The starting design was an 82-residue minibinder directed at a thioredoxin family protein from Bacteroidota.

Target sequence: MTPETLSELKNNEPAVMLYFHNDVCGVCKVLWPKVEALMRERFPLIKVVRVDANESRELAGQIQMMSIPGLLLYMDGHEYYRGNGMVSMSQMEEQIARPYHLMFDQA

Starting binder sequence: PVDAAGLSPGGRRRLRRERLREKRRLRRWLRVLRREVGVPVGDIRAMRYRLRTTDPDDPAFEANIASLKRTMAEAGAEARAQ

Structure prediction before any mutation:
Amino acid sequence: MTPETLSELKNNEPAVMLYFHNDVCGVCKVLWPKVEALMRERFPLIKVVRVDANESRELAGQIQMMSIPGLLLYMDGHEYYRGNGMVSMSQMEEQIARPYHLMFDQA
Amino acid sequence: PVDAAGLSPGGRRRLRRERLREKRRLRRWLRVLRREVGVPVGDIRAMRYRLRTTDPDDPAFEANIASLKRTMAEAGAEARAQ
Repeated sequence: MTPETLSELKNNEPAVMLYFHNDVCGVCKVLWPKVEALMRERFPLIKVVRVDANESRELAGQIQMMSIPGLLLYMDGHEYYRGNGMVSMSQMEEQIARPYHLMFDQA
Repeated sequence: PVDAAGLSPGGRRRLRRERLREKRRLRRWLRVLRREVGVPVGDIRAMRYRLRTTDPDDPAFEANIASLKRTMAEAGAEARAQ
């Protein structure tokens, strides 16, 4: 993923979350199923994209994604959440829930 | 919901214009909530997106707008209590 590809994605999708990982990250392997399940079950309108950090070094540098696993949420092109390393699933859910409901709830 | 099925073409156009005016009033209210009440910018952006995507041709428009108004009032009350 390049900075240009991210720019297109975040501005064309109502909401997108990037999940930064690589193929040697043991913590990433453990965390991903939890993130996938949470996003599918609670936040289905957020598009989730897996990003290989080794293949996306220019992007990671530009957005200052300093470690993996890394999470970055854009909603309507604006950053709402960022997490690295020891990610609390309950804290992440709490931080995403408010802007998600403000943005997508209907009558 | 306001049902447009029984309206003439002129009646449908008038209904749509009234709904667009209502959206403009809510955009002004969002500016007040940001500038004068101090609602966090993240909340304002989320509610503005919801307003922007509320379709004036939707039969549920009035219900959707009423729901958004409640959300905006709650955000304003929270900001005033801080």

All structures and binding effects described here, however plausible, were computed rather than measured.

The binder lay with its second helix against the target's C-terminal helix and neighboring strands. Binder A46, M47, Y49 and R50 met a hydrophobic patch formed by target L102, M103 and F104, while the backbone of binder G42 hydrogen-bonded to target Y80. Salt bridges linked binder D43 and E78 to target R98, and binder R52 to target D76. Each variant was made by mutating the running best, initially this design.

## Variant 1: M47L+Y49K

Binder M47 rested against target L102, and binder Y49 against target P14, D76, M103 and F104. In short, the pair was predicted to bind far worse. No reliable complex emerged, possibly because lysine replaced a broad ring with a flexible, charged chain on a largely nonpolar surface.

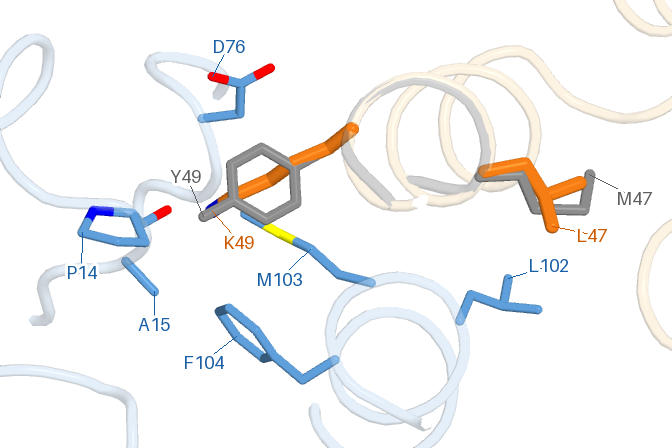
Y49K and M47L overlaid on the earlier pose near target P14, D76 and L102–F104, with old side chains gray, new ones orange and target residues blue. Only one of the repeated predictions is pictured each time, with dashes for its possible hydrogen bonds; the text follows the consensus of the predictions, so the two can differ.

## Variant 2: D43S+E78K

Both binder acids paired with target R98, and D43 also touched target L102. The prediction was a large regression from the running best. The binder's placement became uncertain, plausibly because R98 lost its partners and faced a like charge.

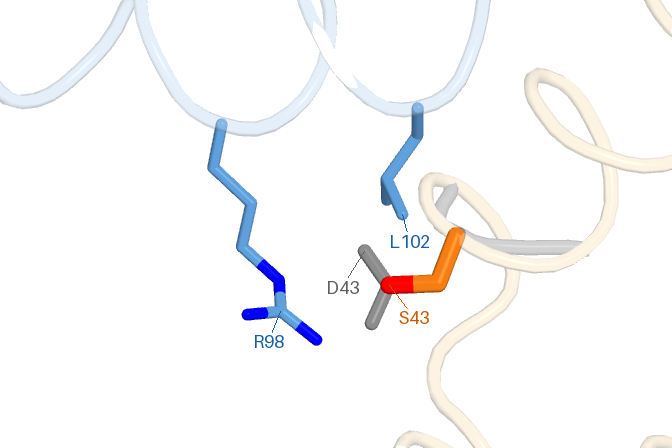
D43S overlaid on the earlier pose beside target R98 and L102.

## Variant 3: D43Q+R45T+Y49T+E78P

Binder D43 and E78 bridged to target R98, binder R45 lay against target H78, and binder Y49 covered the patch around target M103. With these mutations, predicted binding was greatly diminished, and no dependable pose remained. Lost charge pairs, shorter side chains and a proline in the third helix could each have contributed.

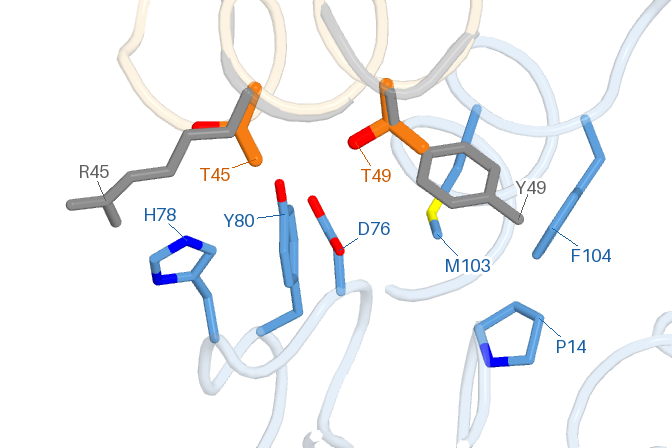
Y49T and R45T overlaid on the earlier pose near target P14, H78, Y80 and M103.

## Variant 4: Y49H+R50K+A63S+E78D

Binder Y49 and R50 both contacted target M103, and R50 hydrogen-bonded to the backbone of target D105. Binder A63 grazed target A107, and binder E78 paired with target R98. This variant was expected to bind much more weakly than the running best. Its pose was unresolved, suggesting that even chemically similar replacements might lack the necessary reach or hydrogen-bonding geometry.

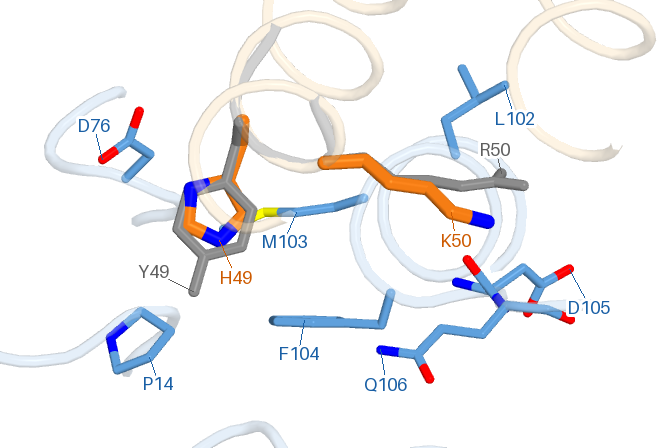
Y49H and R50K overlaid on the earlier pose near target P14, D76 and M103–D105.

## Variant 5: D43E+A46W+Y49K+R50I

The original binder residues ran along the target's C-terminal helix, from D43 at target R98, through A46 at target L102 and M103, to Y49 and R50 around target M103. The result was a far worse predicted binder with no convincing placement. Tryptophan may have crowded the interface, and isoleucine could not supply arginine's side-chain hydrogen bonds.

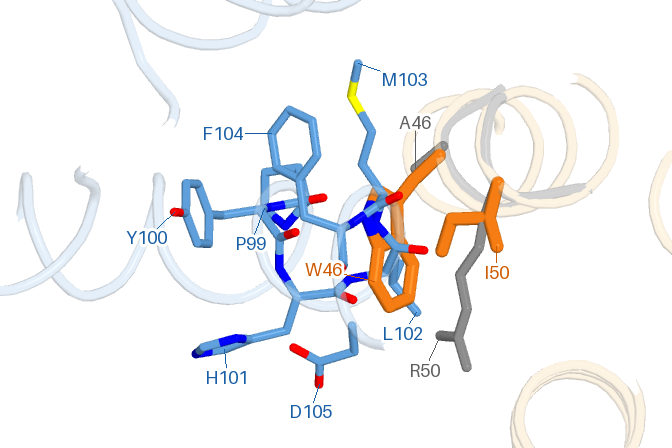
A46W and R50I overlaid on the earlier pose along target P99–D105.

## Variant 6: R45K+A46R

Binder R45 touched target H78, and binder A46 faced target L102 and M103. In brief, much worse binding was predicted. No trustworthy complex formed, perhaps because arginine at position 46 pushed a charge into hydrophobic surroundings.

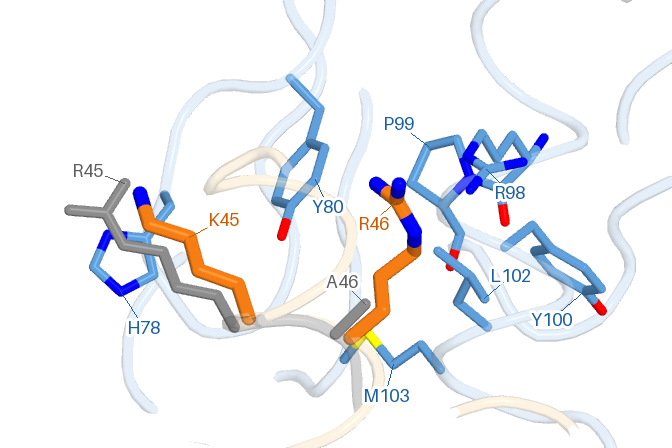
A46R and R45K overlaid on the earlier pose near target H78, Y80, L102 and M103.

## Variant 7: A46G+Y49F+R52E+A63P

Binder A46 and Y49 sat on the hydrophobic patch, binder R52 paired with target D76, and binder A63 skimmed target A107. The computed outcome was a steep regression, without a settled pose. Glutamate may have repelled D76, and glycine and proline tend to destabilize helices, so the effect of removing the tyrosine hydroxyl remained unknown.

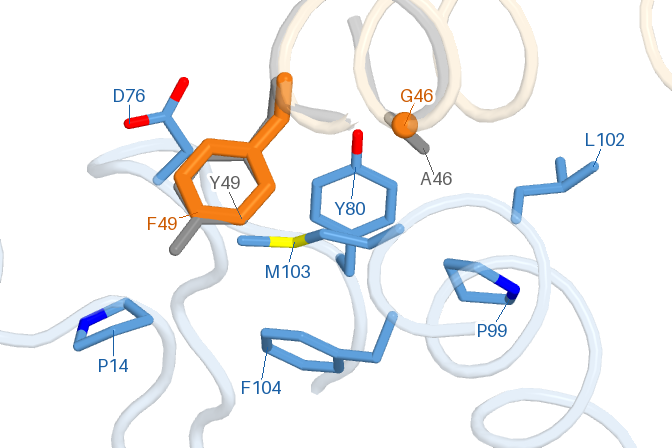
Y49F and A46G overlaid on the earlier pose near target P14, D76, L102 and M103.

## Variant 8: A46W+T71W

Binder A46 contacted target L102 and M103, while binder T71 only brushed L102. With both tryptophans present, modelled binding fell sharply. The binder could not be placed reliably, probably because one or both rings were too bulky for the space around L102.

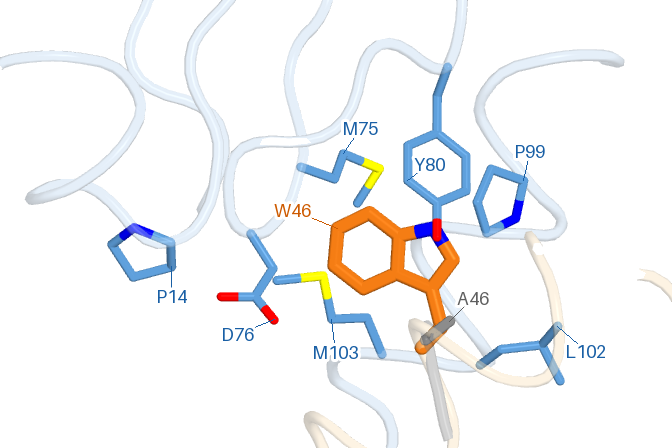
A46W overlaid on the earlier pose among target M75, Y80, P99, L102 and M103.

## Variant 9: A46L+K69E

Binder A46 touched target L102 and M103, whereas binder K69 had no persistent target contact. This variant was expected to bind much more strongly, and it became the running best.

Binder L46 kept the alanine's contacts and also reached target M75, Y80 and P99. Nearby, binder R45 gained hydrogen bonds to target H78 and Y80 and a contact with target D76. Since E69 also stayed clear of the target, the likeliest explanation was that leucine filled a hydrophobic pocket that alanine had left partly empty, although neither mutation was tested alone.

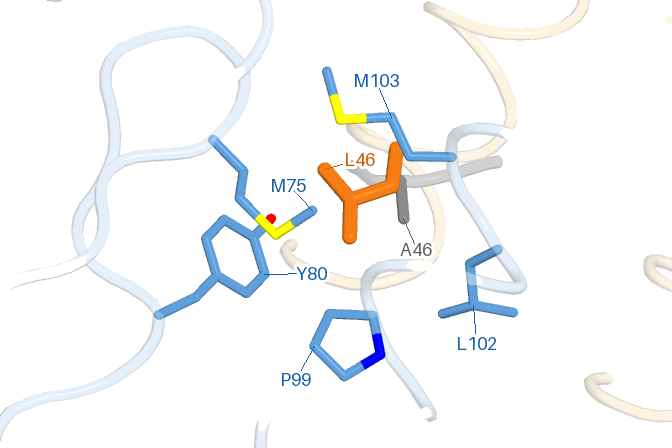
A46L among target M75, Y80, P99, L102 and M103.

## Variant 10: R52N+A63Q+E74L+E78D

Binder R52 and E78 formed salt bridges with target D76 and R98, respectively, while binder A63 and E74 lightly touched target A107 and H101. The result was a worse predicted binder.

N52, L74 and D78 made no lasting target contact, Q63 still only grazed A107, and binder S67 lost its contact with that residue. The missing salt bridges were a probable cause. Aspartate kept the charge at position 78 but was apparently too short to reach R98.

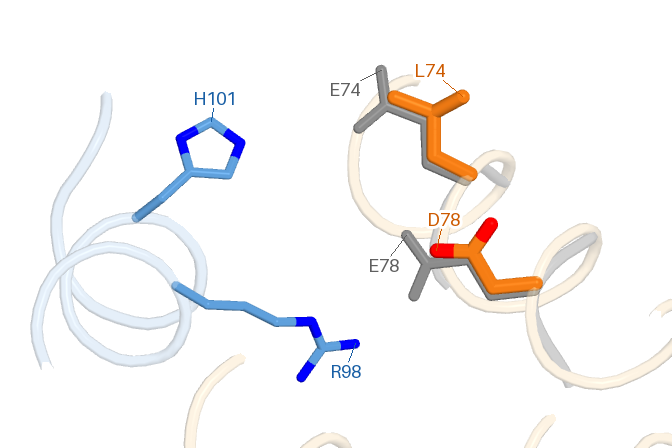
E78D and E74L beside target R98 and H101.

## Variant 11: Y49R+T71A

In the running best, binder Y49 lay against target P14 and M103, and binder T71 against target L102. In short, far worse binding was predicted.

R49 retained those contacts and added a salt bridge to target D76. However, A71 only brushed target H101 and L102, and binder N64 lost its hydrogen bond to target Q106. The new charge pair apparently could not make up for losing the aromatic ring, the threonine's packing, or both.

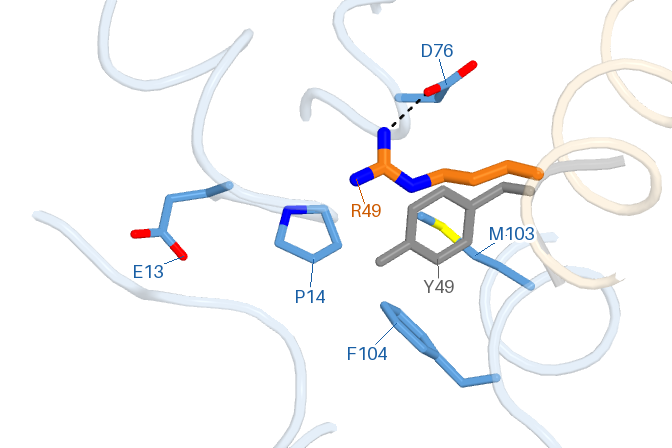
Y49R near target E13, P14, D76, M103 and F104.

## Variant 12: M47R+R50Y+R52Q+T71A

Binder M47 and T71 contacted target L102, and binder R52 paired with target D76. Binder R50 hydrogen-bonded to the target backbone at H101, L102 and D105. The prediction was a major regression, with no credible pose. Tyrosine probably could not reproduce those backbone bonds, and the other mutations removed a salt bridge and altered the nonpolar surroundings of L102.

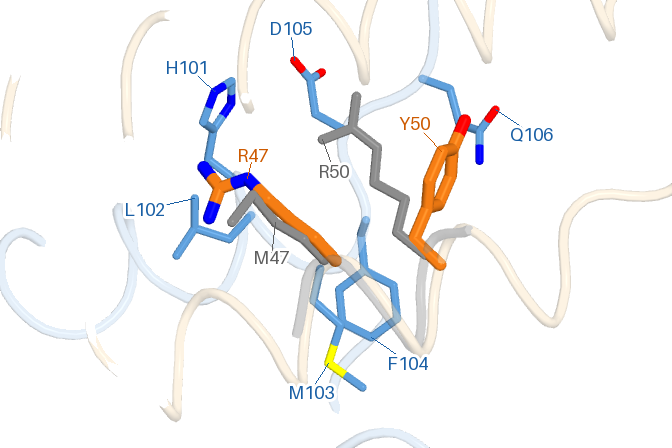
R50Y and M47R overlaid on the earlier pose along target H101–Q106.

## Variant 13: G42A+R45Y+L46A+E78N

Binder G42 and R45 hydrogen-bonded to target Y80, and R45 also to target H78. Binder L46 filled the pocket, and binder E78 paired with target R98. With these mutations, computed binding was greatly diminished and the pose became uncertain. Returning to alanine presumably reopened the pocket, while the arginine's hydrogen bonds and a salt bridge were given up too.

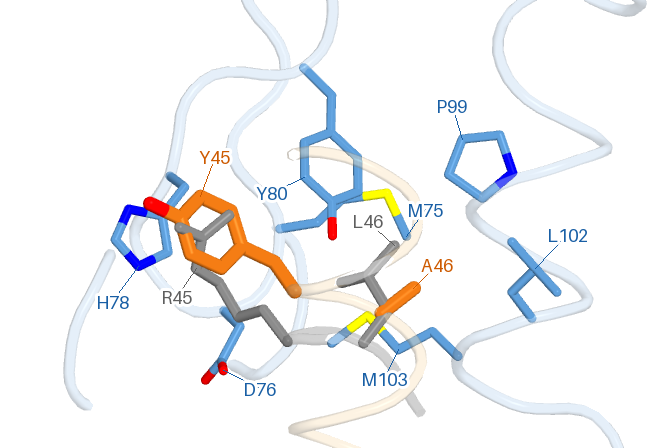
L46A and R45Y near target H78, Y80, P99, L102 and M103.

## Variant 14: R21A+G42S+A60R+A75V

Binder G42 made a backbone hydrogen bond to target Y80, while binder R21, A60 and A75 had no consistent target contact. This variant was expected to bind more strongly, and it became the running best.

S42 kept the hydrogen bond and also nestled against Y80. R60 grazed target A107, V75 grazed target R98 and L102, and A21 remained clear. Binder Y49 regained target F104, but binder L46 lost target M75 and binder M47 lost L102. These mixed changes did not single out a cause.

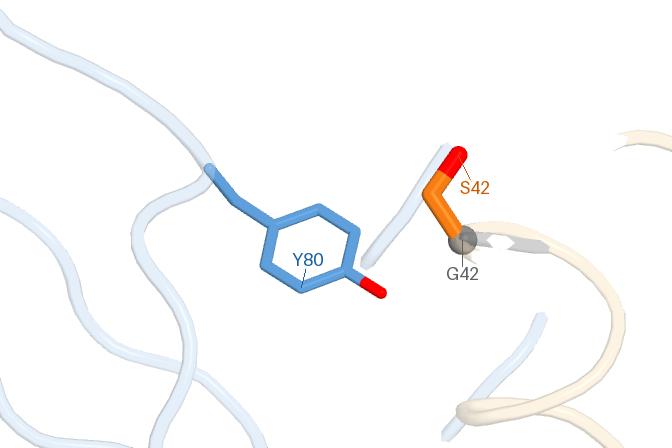
G42S beside target Y80.

## Variant 15: L46I+A63E

Binder L46 contacted target Y80, P99, L102 and M103, and binder A63 skimmed target A107. The result was a far worse predicted binder.

I46 touched the same residues, E63 settled against A107, and binder Y49 picked up target D76. However, binder R45 lost its contact with D76 and its hydrogen bonds to target H78 and Y80. Isoleucine's branch near the backbone may have shifted the helix enough to disturb R45, although A63E could also have contributed.

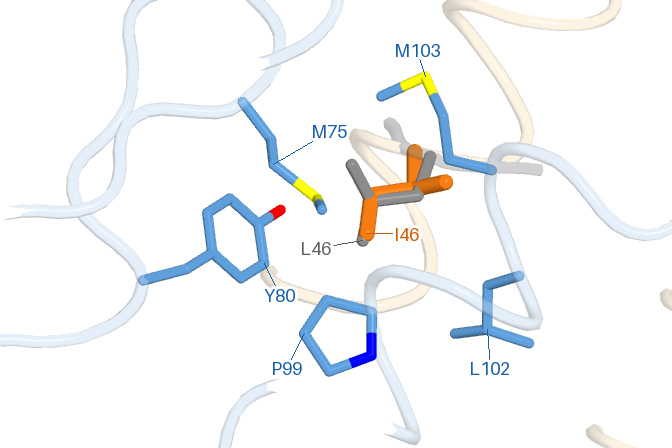
L46I among target M75, Y80, P99, L102 and M103.

## Variant 16: S42M+L46Y+Y49M+R50L

Binder S42 bonded to target Y80, binder L46 occupied the pocket, and binder Y49 and R50 flanked target M103. In brief, much worse binding was predicted.

The binder moved to another surface, where M42 met target I68, Y46 met target V27 and P69, M49 grazed target N84, and L50 met target G85 and M86. Tyrosine was probably too large for the original pocket, and leucine could not replace R50's hydrogen bonds.

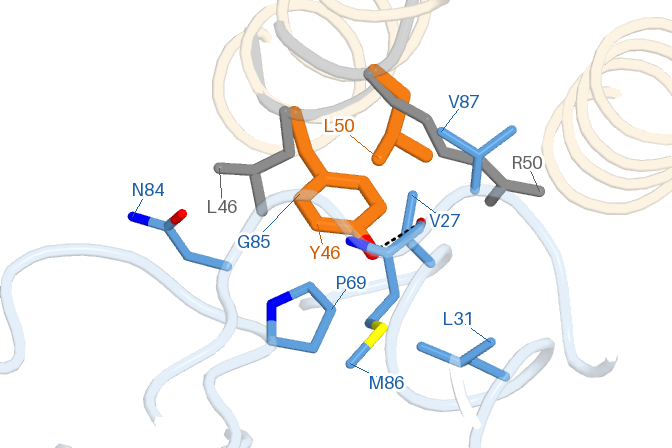
L46Y and R50L near target V27, P69, G85 and M86, with the old binder overlaid on the new pose.

## Variant 17: S42G+E74D

Binder S42 touched target Y80 and hydrogen-bonded to it through the backbone, while binder E74 brushed target H101. The prediction showed essentially no change, and the running best was retained.

G42 kept the hydrogen bond, D74 made no stable contact, and binder M47 regained target L102. The serine side chain therefore seemed dispensable and was unlikely to explain the gain in variant 14 by itself.

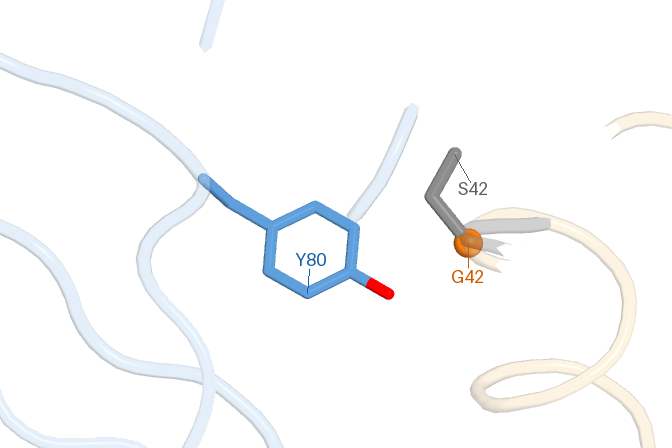
S42G beside target Y80.

## Final design

The best design overall was variant 14, which carried R21A+G42S+A46L+A60R+K69E+A75V relative to the start. It was predicted to bind far better than the starting design, with a confidently modelled interface.

Final binder sequence: PVDAAGLSPGGRRRLRRERLAEKRRLRRWLRVLRREVGVPVSDIRLMRYRLRTTDPDDPRFEANIASLERTMAEVGAEARAQ

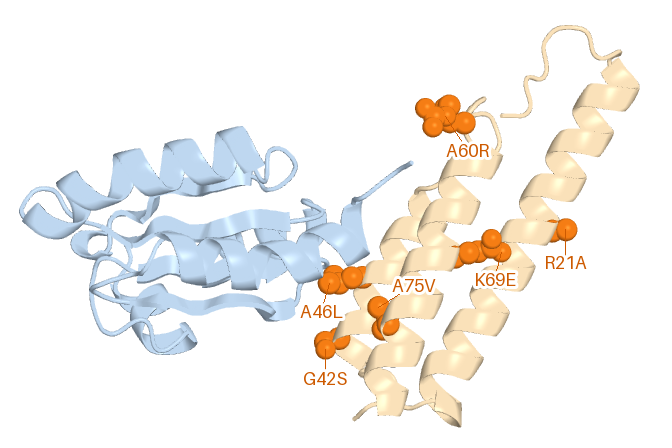
The final complex, with the target pale blue, the binder pale orange and side chains that differ from the start shown as orange spheres.

## What the predictions favored

The predictions favored leucine at binder position 46, in the pocket lined by target Y80, P99, L102 and M103. Variants with smaller, β-branched, aromatic or charged residues there all fared worse. Around it, they favored tyrosine at binder position 49 against target P14, M103 and F104, and arginines at 45 and 50, bonding respectively to target H78 and Y80 and to the backbone at the end of the target's helix. Glycine or serine served at binder position 42, where the hydrogen bond came from the backbone.

At the edges, the preferred arrangement paired binder D43 and E78 with target R98, and binder R52 with target D76. Binder T71 bonded to target H101 and lay against L102, while binder N64 and S67 held the target's tail at Q106 and A107.

The predictions argued against burying charge or large rings in the pocket, shortening or reversing salt-bridge partners, and placing proline in the helices. Because every variant combined several mutations, these preferences for individual positions remained inferences.